A phenylalanine ends the target chain shown here, offering an aromatic ring at the edge of the binding site. The target is an acylphosphatase from Apocrita, and the binder is a nanobody, numbered sequentially rather than by an antibody scheme.

Target: MQAVDDPLCREPLISVEFEVFGKVQGVYFPKYVKDICLQLKICGWVKNSKTGTILGKMQGPRALVDQMAQWLTSVGSPGSEIHHCEFTNWETVTKQQYQGFMIRF

Starting binder: EVQLVESGGGLVQPGGSLRLSCAASGGISSGDYMGWFRQAPGKEREFVAAIDLGDGETAYADSVKGRFTISADNSKNTAYLQMNSLKPEDTAVYYCAKQNDYGDEDWGQGTLVTVSS

Folding the sequences together gives this model.
């Protein structure tokens, strides 16, 4: 472990995939996800799935990813009804692998 | 049902420019996303560029960033892809796509872009 005053010591970057279940499409859910993630400097992508869910991947500092996960689970876009949210493929990464946050096809 | 019609493809020399257009019958709305994808022979279709029709935010594949610009004119129900500084590796069939806020996708028939001497 490097010295405690090393300026290059960074909070770990976390990568996670998510799927939000419920009445979550047709309520601009991906746009809200994109806007919040851009504000939090979380990178990744989000989309409406063919099965009626919201799918995505996000990467950022652990605290900010946890904050976004809470929003995905408990808040959502106005008019959404979140039944549950799944988070998978948690891993630590050495750098953010996407430039910004985008809505995918 | 929405139909997407691409135009503007053709043969161009390296370093040249082309502008692709995608007209959407049935209209476009601020809840829609439009994008361009391309497929070279023997390769998988790959993302090129996309635009959020509500706020105008854009995204690009790394391979085209700085050379290609996506835009849209909502009053004309049309998206555009301005392609500058074209390279032989940009040779592909270019497809326009539109996605609504329910994940429904519409795809065009494609327009061929060939970049060669």
């Amino acid at each position: 472990m490097q010295a405690v005053d090393d300026p290059l010591c960074r909070e770990p970057l976390i990568s996670v995939e998510f799927e939000v279940f419920g009445k979550v499409q047709g309520v601009y859910f991906p746009k809200y996800v994109k806007d919040i993630c851009l504000q939090l400097k979380i990178c990744g992508w989000v989309k409406n799935s063919k099965t009626g869910t919201i799918l995505g991947k996000m990467q950022g500092p652990r605290a900010l990813v946890d904050q976004m996960a809470q929003w995905l689970t408990s808040v959502g876009s106005p008019g959404s009804e979140i039944h549950h949210c799944e988070f998978t493929n948690w891993e630590t990464v050495t750098k953010q692998q996407y430039q910004g946050f985008m809505i995918r096809f | 049902e929405v139909q997407l019609v691409e135009s503007g493809g053709g043969l161009v020399q390296p370093g040249g420019s082309l502008r692709l257009s995608c007209a959407a019958s049935g209209g476009i709305s601020s809840g829609d996303y439009m994008g361009w994808f391309r497929q070279a022979p023997g390769k998988e279709r790959e993302f090129v560029a996309a635009i959020d029709l509500g706020d105008g935010e854009t995204a690009y594949a790394d391979s085209v960033k700085g050379r290609f610009t996506i835009s849209a004119d909502n009053s004309k129900n049309t998206a555009y892809l301005q392609m500058n500084s074209l390279k032989p590796e940009d040779t592909a069939v270019y497809y326009c796509a539109k996605q609504n806020d329910y994940g429904d996708e519409d795809w065009g028939q494609g327009t061929l872009v060939t970049v060669s001497s």

All structures and effects are computed, not measured, by comparing predicted interfaces. Each round mutates the parent, the best design so far.

Initially, binder Phe37, Ala97 and Gln99 surround that ring, target Phe105. The binder's CDR2 aspartates pair with target Lys31 and Lys34 on a helix, while CDR3 meets the target loop carrying Gly26 and Tyr28.

Is predicted binding enhanced by p.Gln99Asp/p.Gly103Tyr?

Result: No, it is greatly diminished. In CDR3, binder Gln99 rests on target Phe105, and Gly103 grazes target Asn48 and Lys50. The variant has no reliable pose; charge beside the ring or bulk replacing glycine could be responsible.

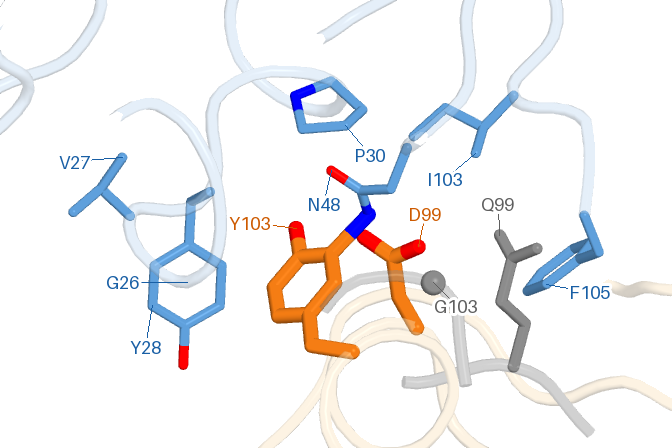
Close-up of p.Gln99Asp/p.Gly103Tyr near target Asn48 and Phe105, with old side chains gray, new ones orange and target residues blue. Only one of the repeated predictions is pictured each time, with dashes for its possible hydrogen bonds; the text counts only contacts that most of the models share.

Does p.Gln99Tyr/p.Asp104Glu favour or disfavour binding in the model?

Result: It strongly disfavours predicted binding, leaving the pose uncertain. Binder Asp104 has no steady target contact, so suspicion falls on position 99, where tyrosine may not fit against target Phe105.

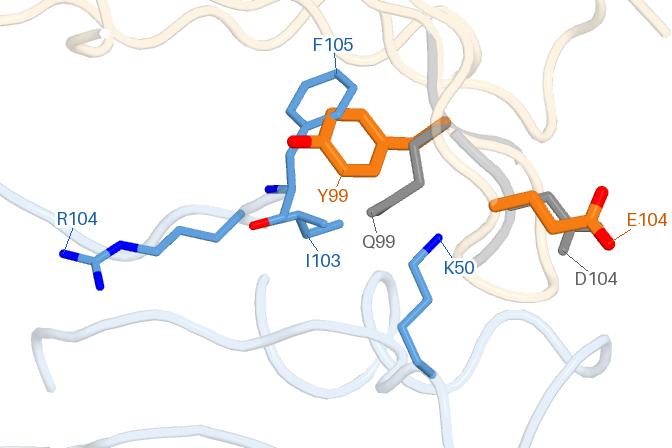
The p.Gln99Tyr/p.Asp104Glu variant laid onto the parent's pose, near target Lys50, Arg104 and Phe105.

Would you expect p.Asp52Leu/p.Glu57Ile to help this binder engage the target?

Result: No, it should hinder engagement. Binder Asp52 forms salt bridges with target Lys31 and Lys34, and Glu57 brushes the latter. Hydrophobic replacements cannot pair with lysine, which may explain why no convincing pose emerges.

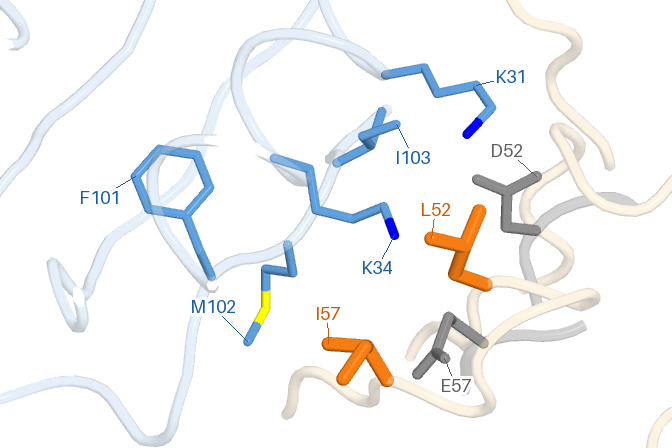
Close-up of p.Asp52Leu/p.Glu57Ile with target Lys31, Lys34 and Met102.

Should you prioritize p.Tyr33Arg/p.Tyr102Leu when choosing binders to make?

Result: Yes, predicted binding rises sharply, and this becomes the parent. In CDR1, binder Tyr33 touches target Ile103, whereas the long arginine also reaches Phe105. In CDR3, leucine lies against target Gly26 and Tyr28 instead of Gln25 and Gly26.

The pose shifts, bringing binder Ala50 onto target Phe105 and binder Asp101 onto target Lys31. Binder Phe47 leaves target Met102, and binder Asp55 loses its bridge to target Lys31 but escapes the like charge of target Asp35. Better packing around both aromatic rings plausibly helps, though neither mutation can be credited alone.

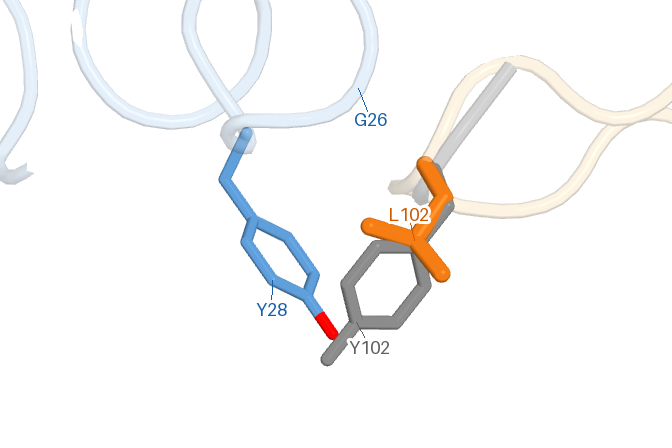
Close-up of p.Tyr102Leu with target Gly26 and Tyr28, the old binder laid onto the new pose.

How would you characterise the impact of p.Ile28Thr/p.Gln99Ala on the bound state?

Result: It is predicted to be heavily destabilised, with no dependable pose. Binder Ile28 makes no lasting target contact, so the likelier cause is alanine being too short to cover target Phe105.

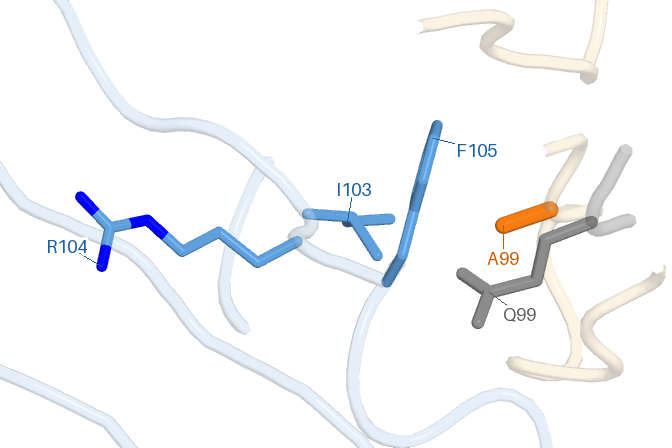
Close-up of p.Gln99Ala with target Ile103, Arg104 and Phe105.

Does p.Ala50Gly/p.Asp101Glu enhance predicted binding?

Result: No, it falls steeply, and the binder cannot be placed confidently. Glycine removes the methyl group touching target Phe105. Glutamate keeps binder Asp101's charge, but its extra length may upset the fit against target Tyr28 and Lys31.

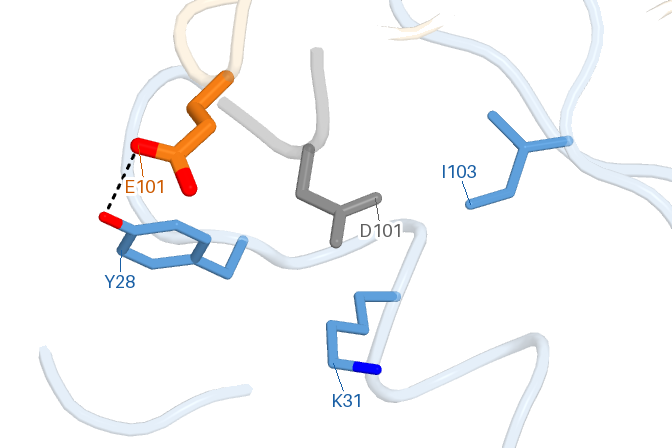
Close-up of p.Asp101Glu with target Tyr28, Lys31 and Ile103.

Is modelled binding favoured or disfavoured by p.Ala50Arg/p.Asp55Tyr?

Result: It is strongly disfavoured, and the pose becomes unclear. Arginine probably crowds target Phe105 where alanine fits, while tyrosine gives up binder Asp55's salt bridge to target Lys34.

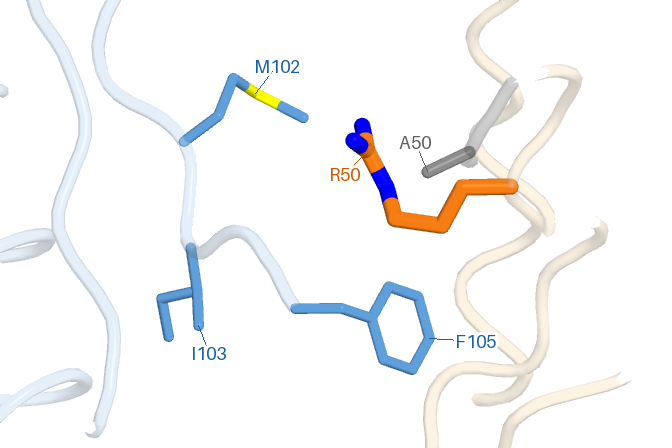
Close-up of p.Ala50Arg with target Met102, Ile103 and Phe105.

Would you expect p.Leu102Tyr/p.Glu105Val to help engagement?

Result: No, it should hinder it. The restored tyrosine returns to target Gln25 and Gly26, abandoning Tyr28, while valine touches target Phe105 as binder Glu105 does. In the shifted pose, binder Phe47 regains target Met102, but binder Asp101 leaves target Lys31. Binder Glu57 replaces Asp52 and Asp55 in bridging target Lys34, and comes near the like-charged target Asp35. The exchange seems a poor one.

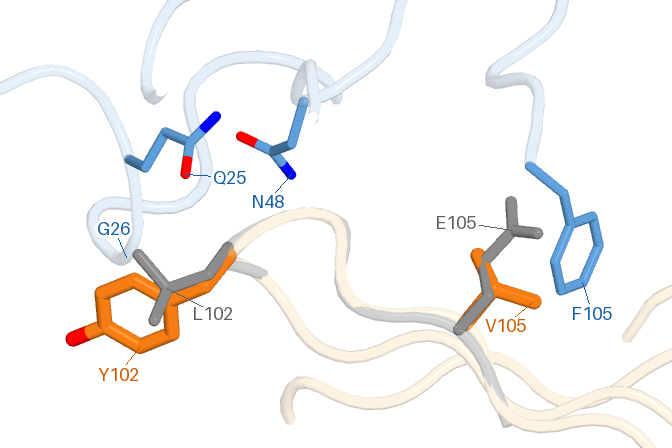
Close-up of p.Leu102Tyr/p.Glu105Val with target Gln25, Gly26 and Phe105, the old binder laid onto the new pose.

Does p.Gln99Glu/p.Leu102Tyr deserve priority?

Result: No, predicted binding drops sharply, without a trustworthy pose. Glutamate keeps glutamine's shape but puts charge against target Phe105, and tyrosine replaces the leucine on target Tyr28. Since the previous Tyr102 variant retains a pose, the glutamate probably adds harm.

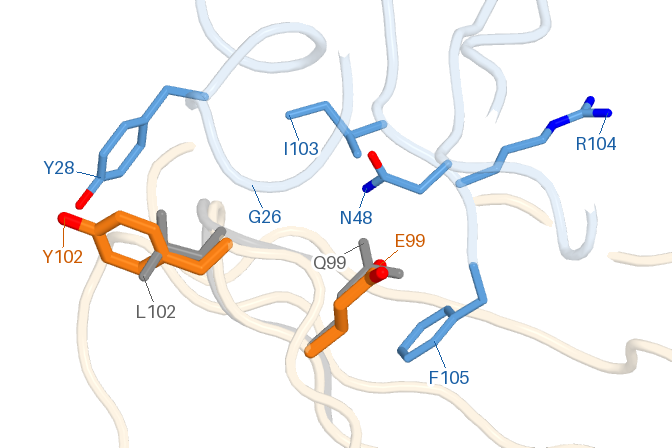
The p.Gln99Glu/p.Leu102Tyr variant laid onto the parent's pose, near target Tyr28 and Phe105.

What does p.Gly35Tyr/p.Asp101Phe do to the bound state?

Result: The modelled complex is severely destabilised and its arrangement uncertain. Binder Gly35 lies just within reach of target Phe105, perhaps leaving no room for a ring. Phenylalanine also removes binder Asp101's negative charge beside target Lys31.

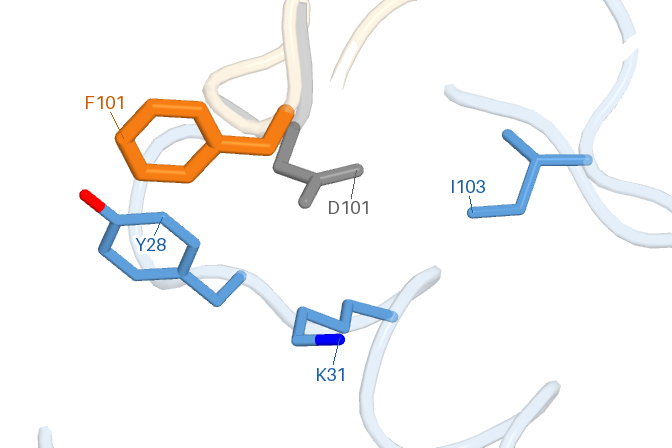
The p.Asp101Phe mutation laid onto the parent's pose, with target Tyr28, Lys31 and Ile103.

Is predicted binding enhanced by p.Glu57Ser/p.Lys98Ile?

Result: Yes, it is enhanced, and the variant becomes the parent. Binder Glu57 only skims target Met102; serine skims it and target Lys34. Binder position 98 grazes target Phe105 before and after. These faint contacts do not explain the gain.

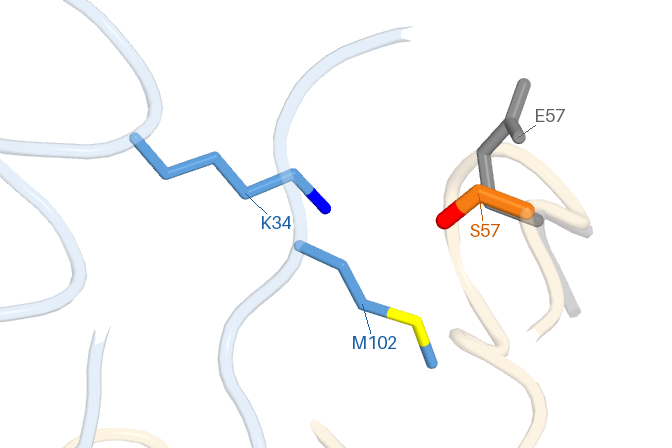
Close-up of p.Glu57Ser with target Lys34 and Met102.

Does p.Gln99Val/p.Leu102Tyr favour or disfavour modelled binding?

Result: It disfavours it greatly, yielding no credible pose. Short, branched valine may not reproduce glutamine's contact with target Phe105, and the leucine against target Gly26 and Tyr28 is lost too.

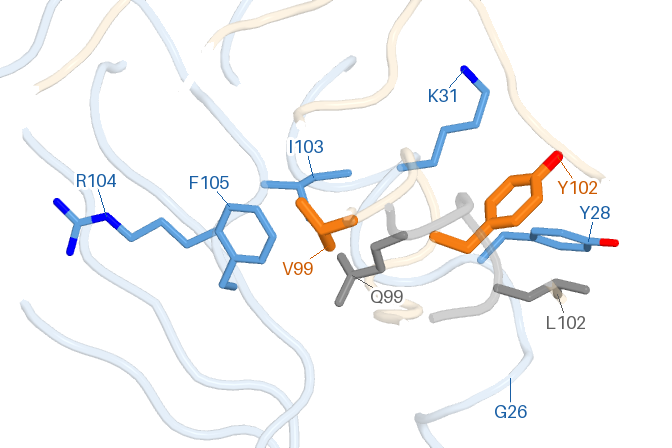
Close-up of p.Gln99Val/p.Leu102Tyr with target Gly26, Tyr28 and Phe105.

Would you expect p.Arg33Gly/p.Ala50Ser to help the binder engage?

Result: No, it should hinder engagement badly, and the pose is unresolved. In this parent, binder Arg33 lies on target Ile103 and Phe105 and hydrogen-bonds to the Ile103 backbone. Glycine offers no such side chain, and serine puts a polar hydroxyl by the ring, so both may weaken the same patch.

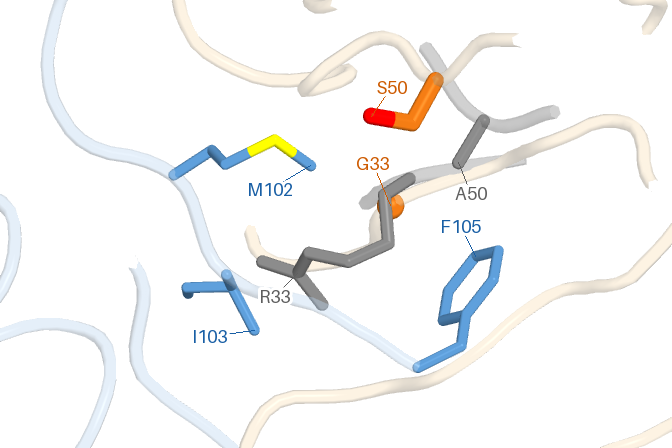
Close-up of p.Arg33Gly/p.Ala50Ser with target Met102, Ile103 and Phe105.

Should you prioritize p.Ile51Leu/p.Gln99Leu?

Result: No, predicted binding falls far, with no settled pose. Binder Ile51 hardly reaches target Met102, which points to position 99. Leucine might seem suited to target Phe105, but glutamine's shape or amide apparently matters beyond hydrophobicity.

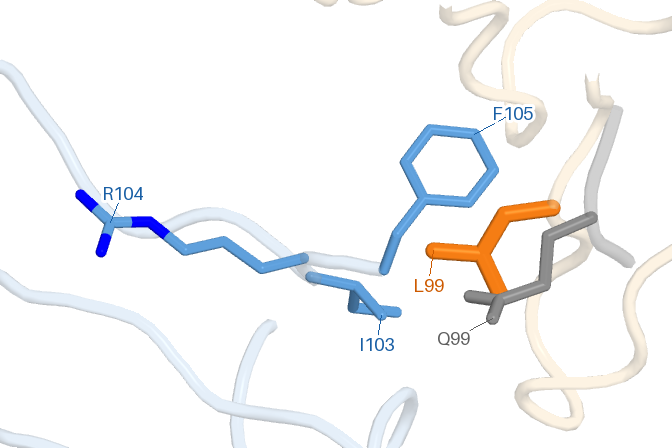
Close-up of p.Gln99Leu with target Ile103, Arg104 and Phe105.

How does p.Gly35Glu/p.Gln99Ala affect the bound state?

Result: It is greatly destabilised in the model, and the binder's placement is doubtful. Glutamate adds bulk and charge near target Phe105, while alanine withdraws glutamine's packing. Either could disturb the ring's surroundings.

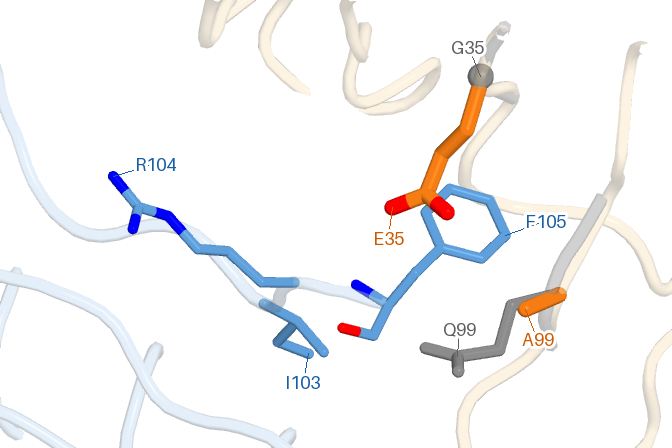
The p.Gly35Glu/p.Gln99Ala variant laid onto the parent's pose, near target Ile103 and Phe105.

Does p.Ala50Val/p.Ser57Arg enhance predicted binding?

Result: Yes, and both CDR2 mutations are carried forward. Valine keeps alanine's contact with target Phe105 and adds Met102. Arginine lies along target Gly100 and Met102, where serine makes only glancing contact. Binder Glu105 picks up target Phe105, while binder Ala59 loses target Met102. Fuller coverage of this hydrophobic stretch is a plausible cause, though each mutation's share is unknown.

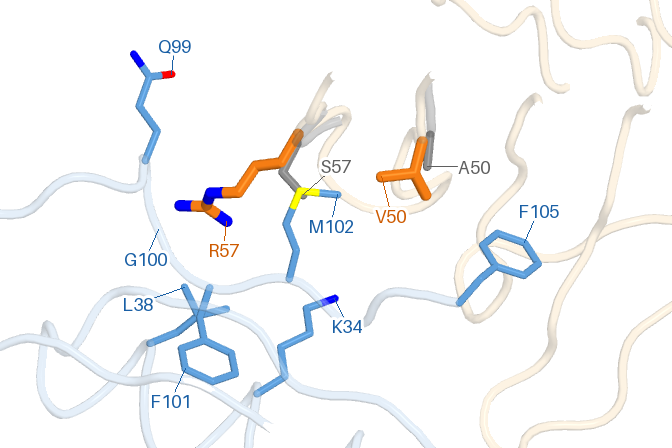
Close-up of p.Ala50Val/p.Ser57Arg with target Gly100, Met102 and Phe105.

Is modelled binding favoured or disfavoured by p.Asp55Ser/p.Leu102Val?

Result: It is strongly disfavoured, and no firm pose is found. Binder Asp55 now only brushes target Lys34, so the likelier problem is valine falling short of leucine's reach to target Gly26 and Tyr28.

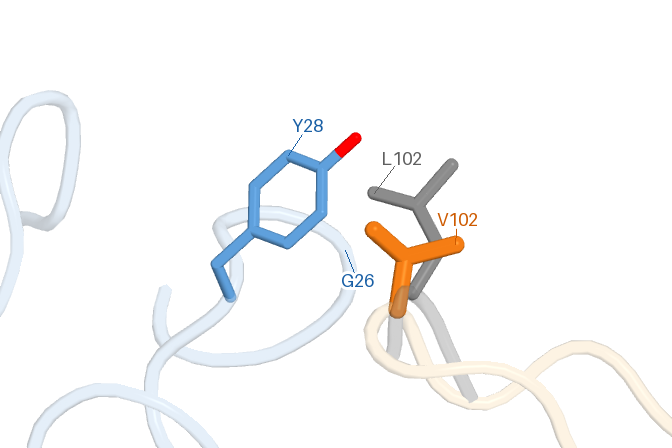
The p.Leu102Val mutation laid onto the parent's pose, with target Gly26 and Tyr28.

The best design overall carries p.Tyr33Arg/p.Ala50Val/p.Glu57Arg/p.Lys98Ile/p.Tyr102Leu. It has a confidently modelled interface and is predicted to bind far better than the starting nanobody.

Final binder: EVQLVESGGGLVQPGGSLRLSCAASGGISSGDRMGWFRQAPGKEREFVAVIDLGDGRTAYADSVKGRFTISADNSKNTAYLQMNSLKPEDTAVYYCAIQNDLGDEDWGQGTLVTVSS

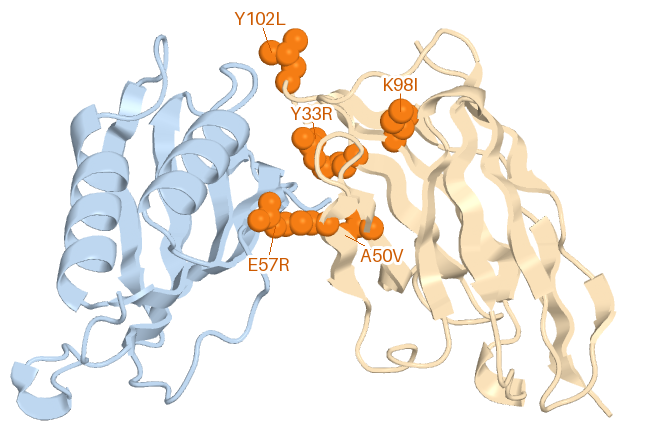
The whole final complex, with the target pale blue, the binder pale orange and side chains that differ from the start as orange spheres.

What does this target want? Because mutations come in pairs, preferences at single positions are inferences. The predictions favour enclosing target Phe105 with binder Arg33, Phe37, Val50, Ala97, Gln99 and Glu105. Position 33 suits a long side chain that also covers target Ile103, and position 50 a compact hydrophobic one that also reaches target Met102, alongside binder Arg57. Elsewhere they favour leucine at binder 102 against target Gly26 and Tyr28, aspartate at 101 against target Tyr28 and Lys31, and aspartate at 52 to pair with target Lys34.

Above all, the predictions argue against replacing binder Gln99, since every variant that does so fares far worse. They also discourage bulk at binder 35, glycine at 33, glycine, serine or arginine at 50, tyrosine or valine at 102, and removing the acidic side chains that face the target's helical lysines.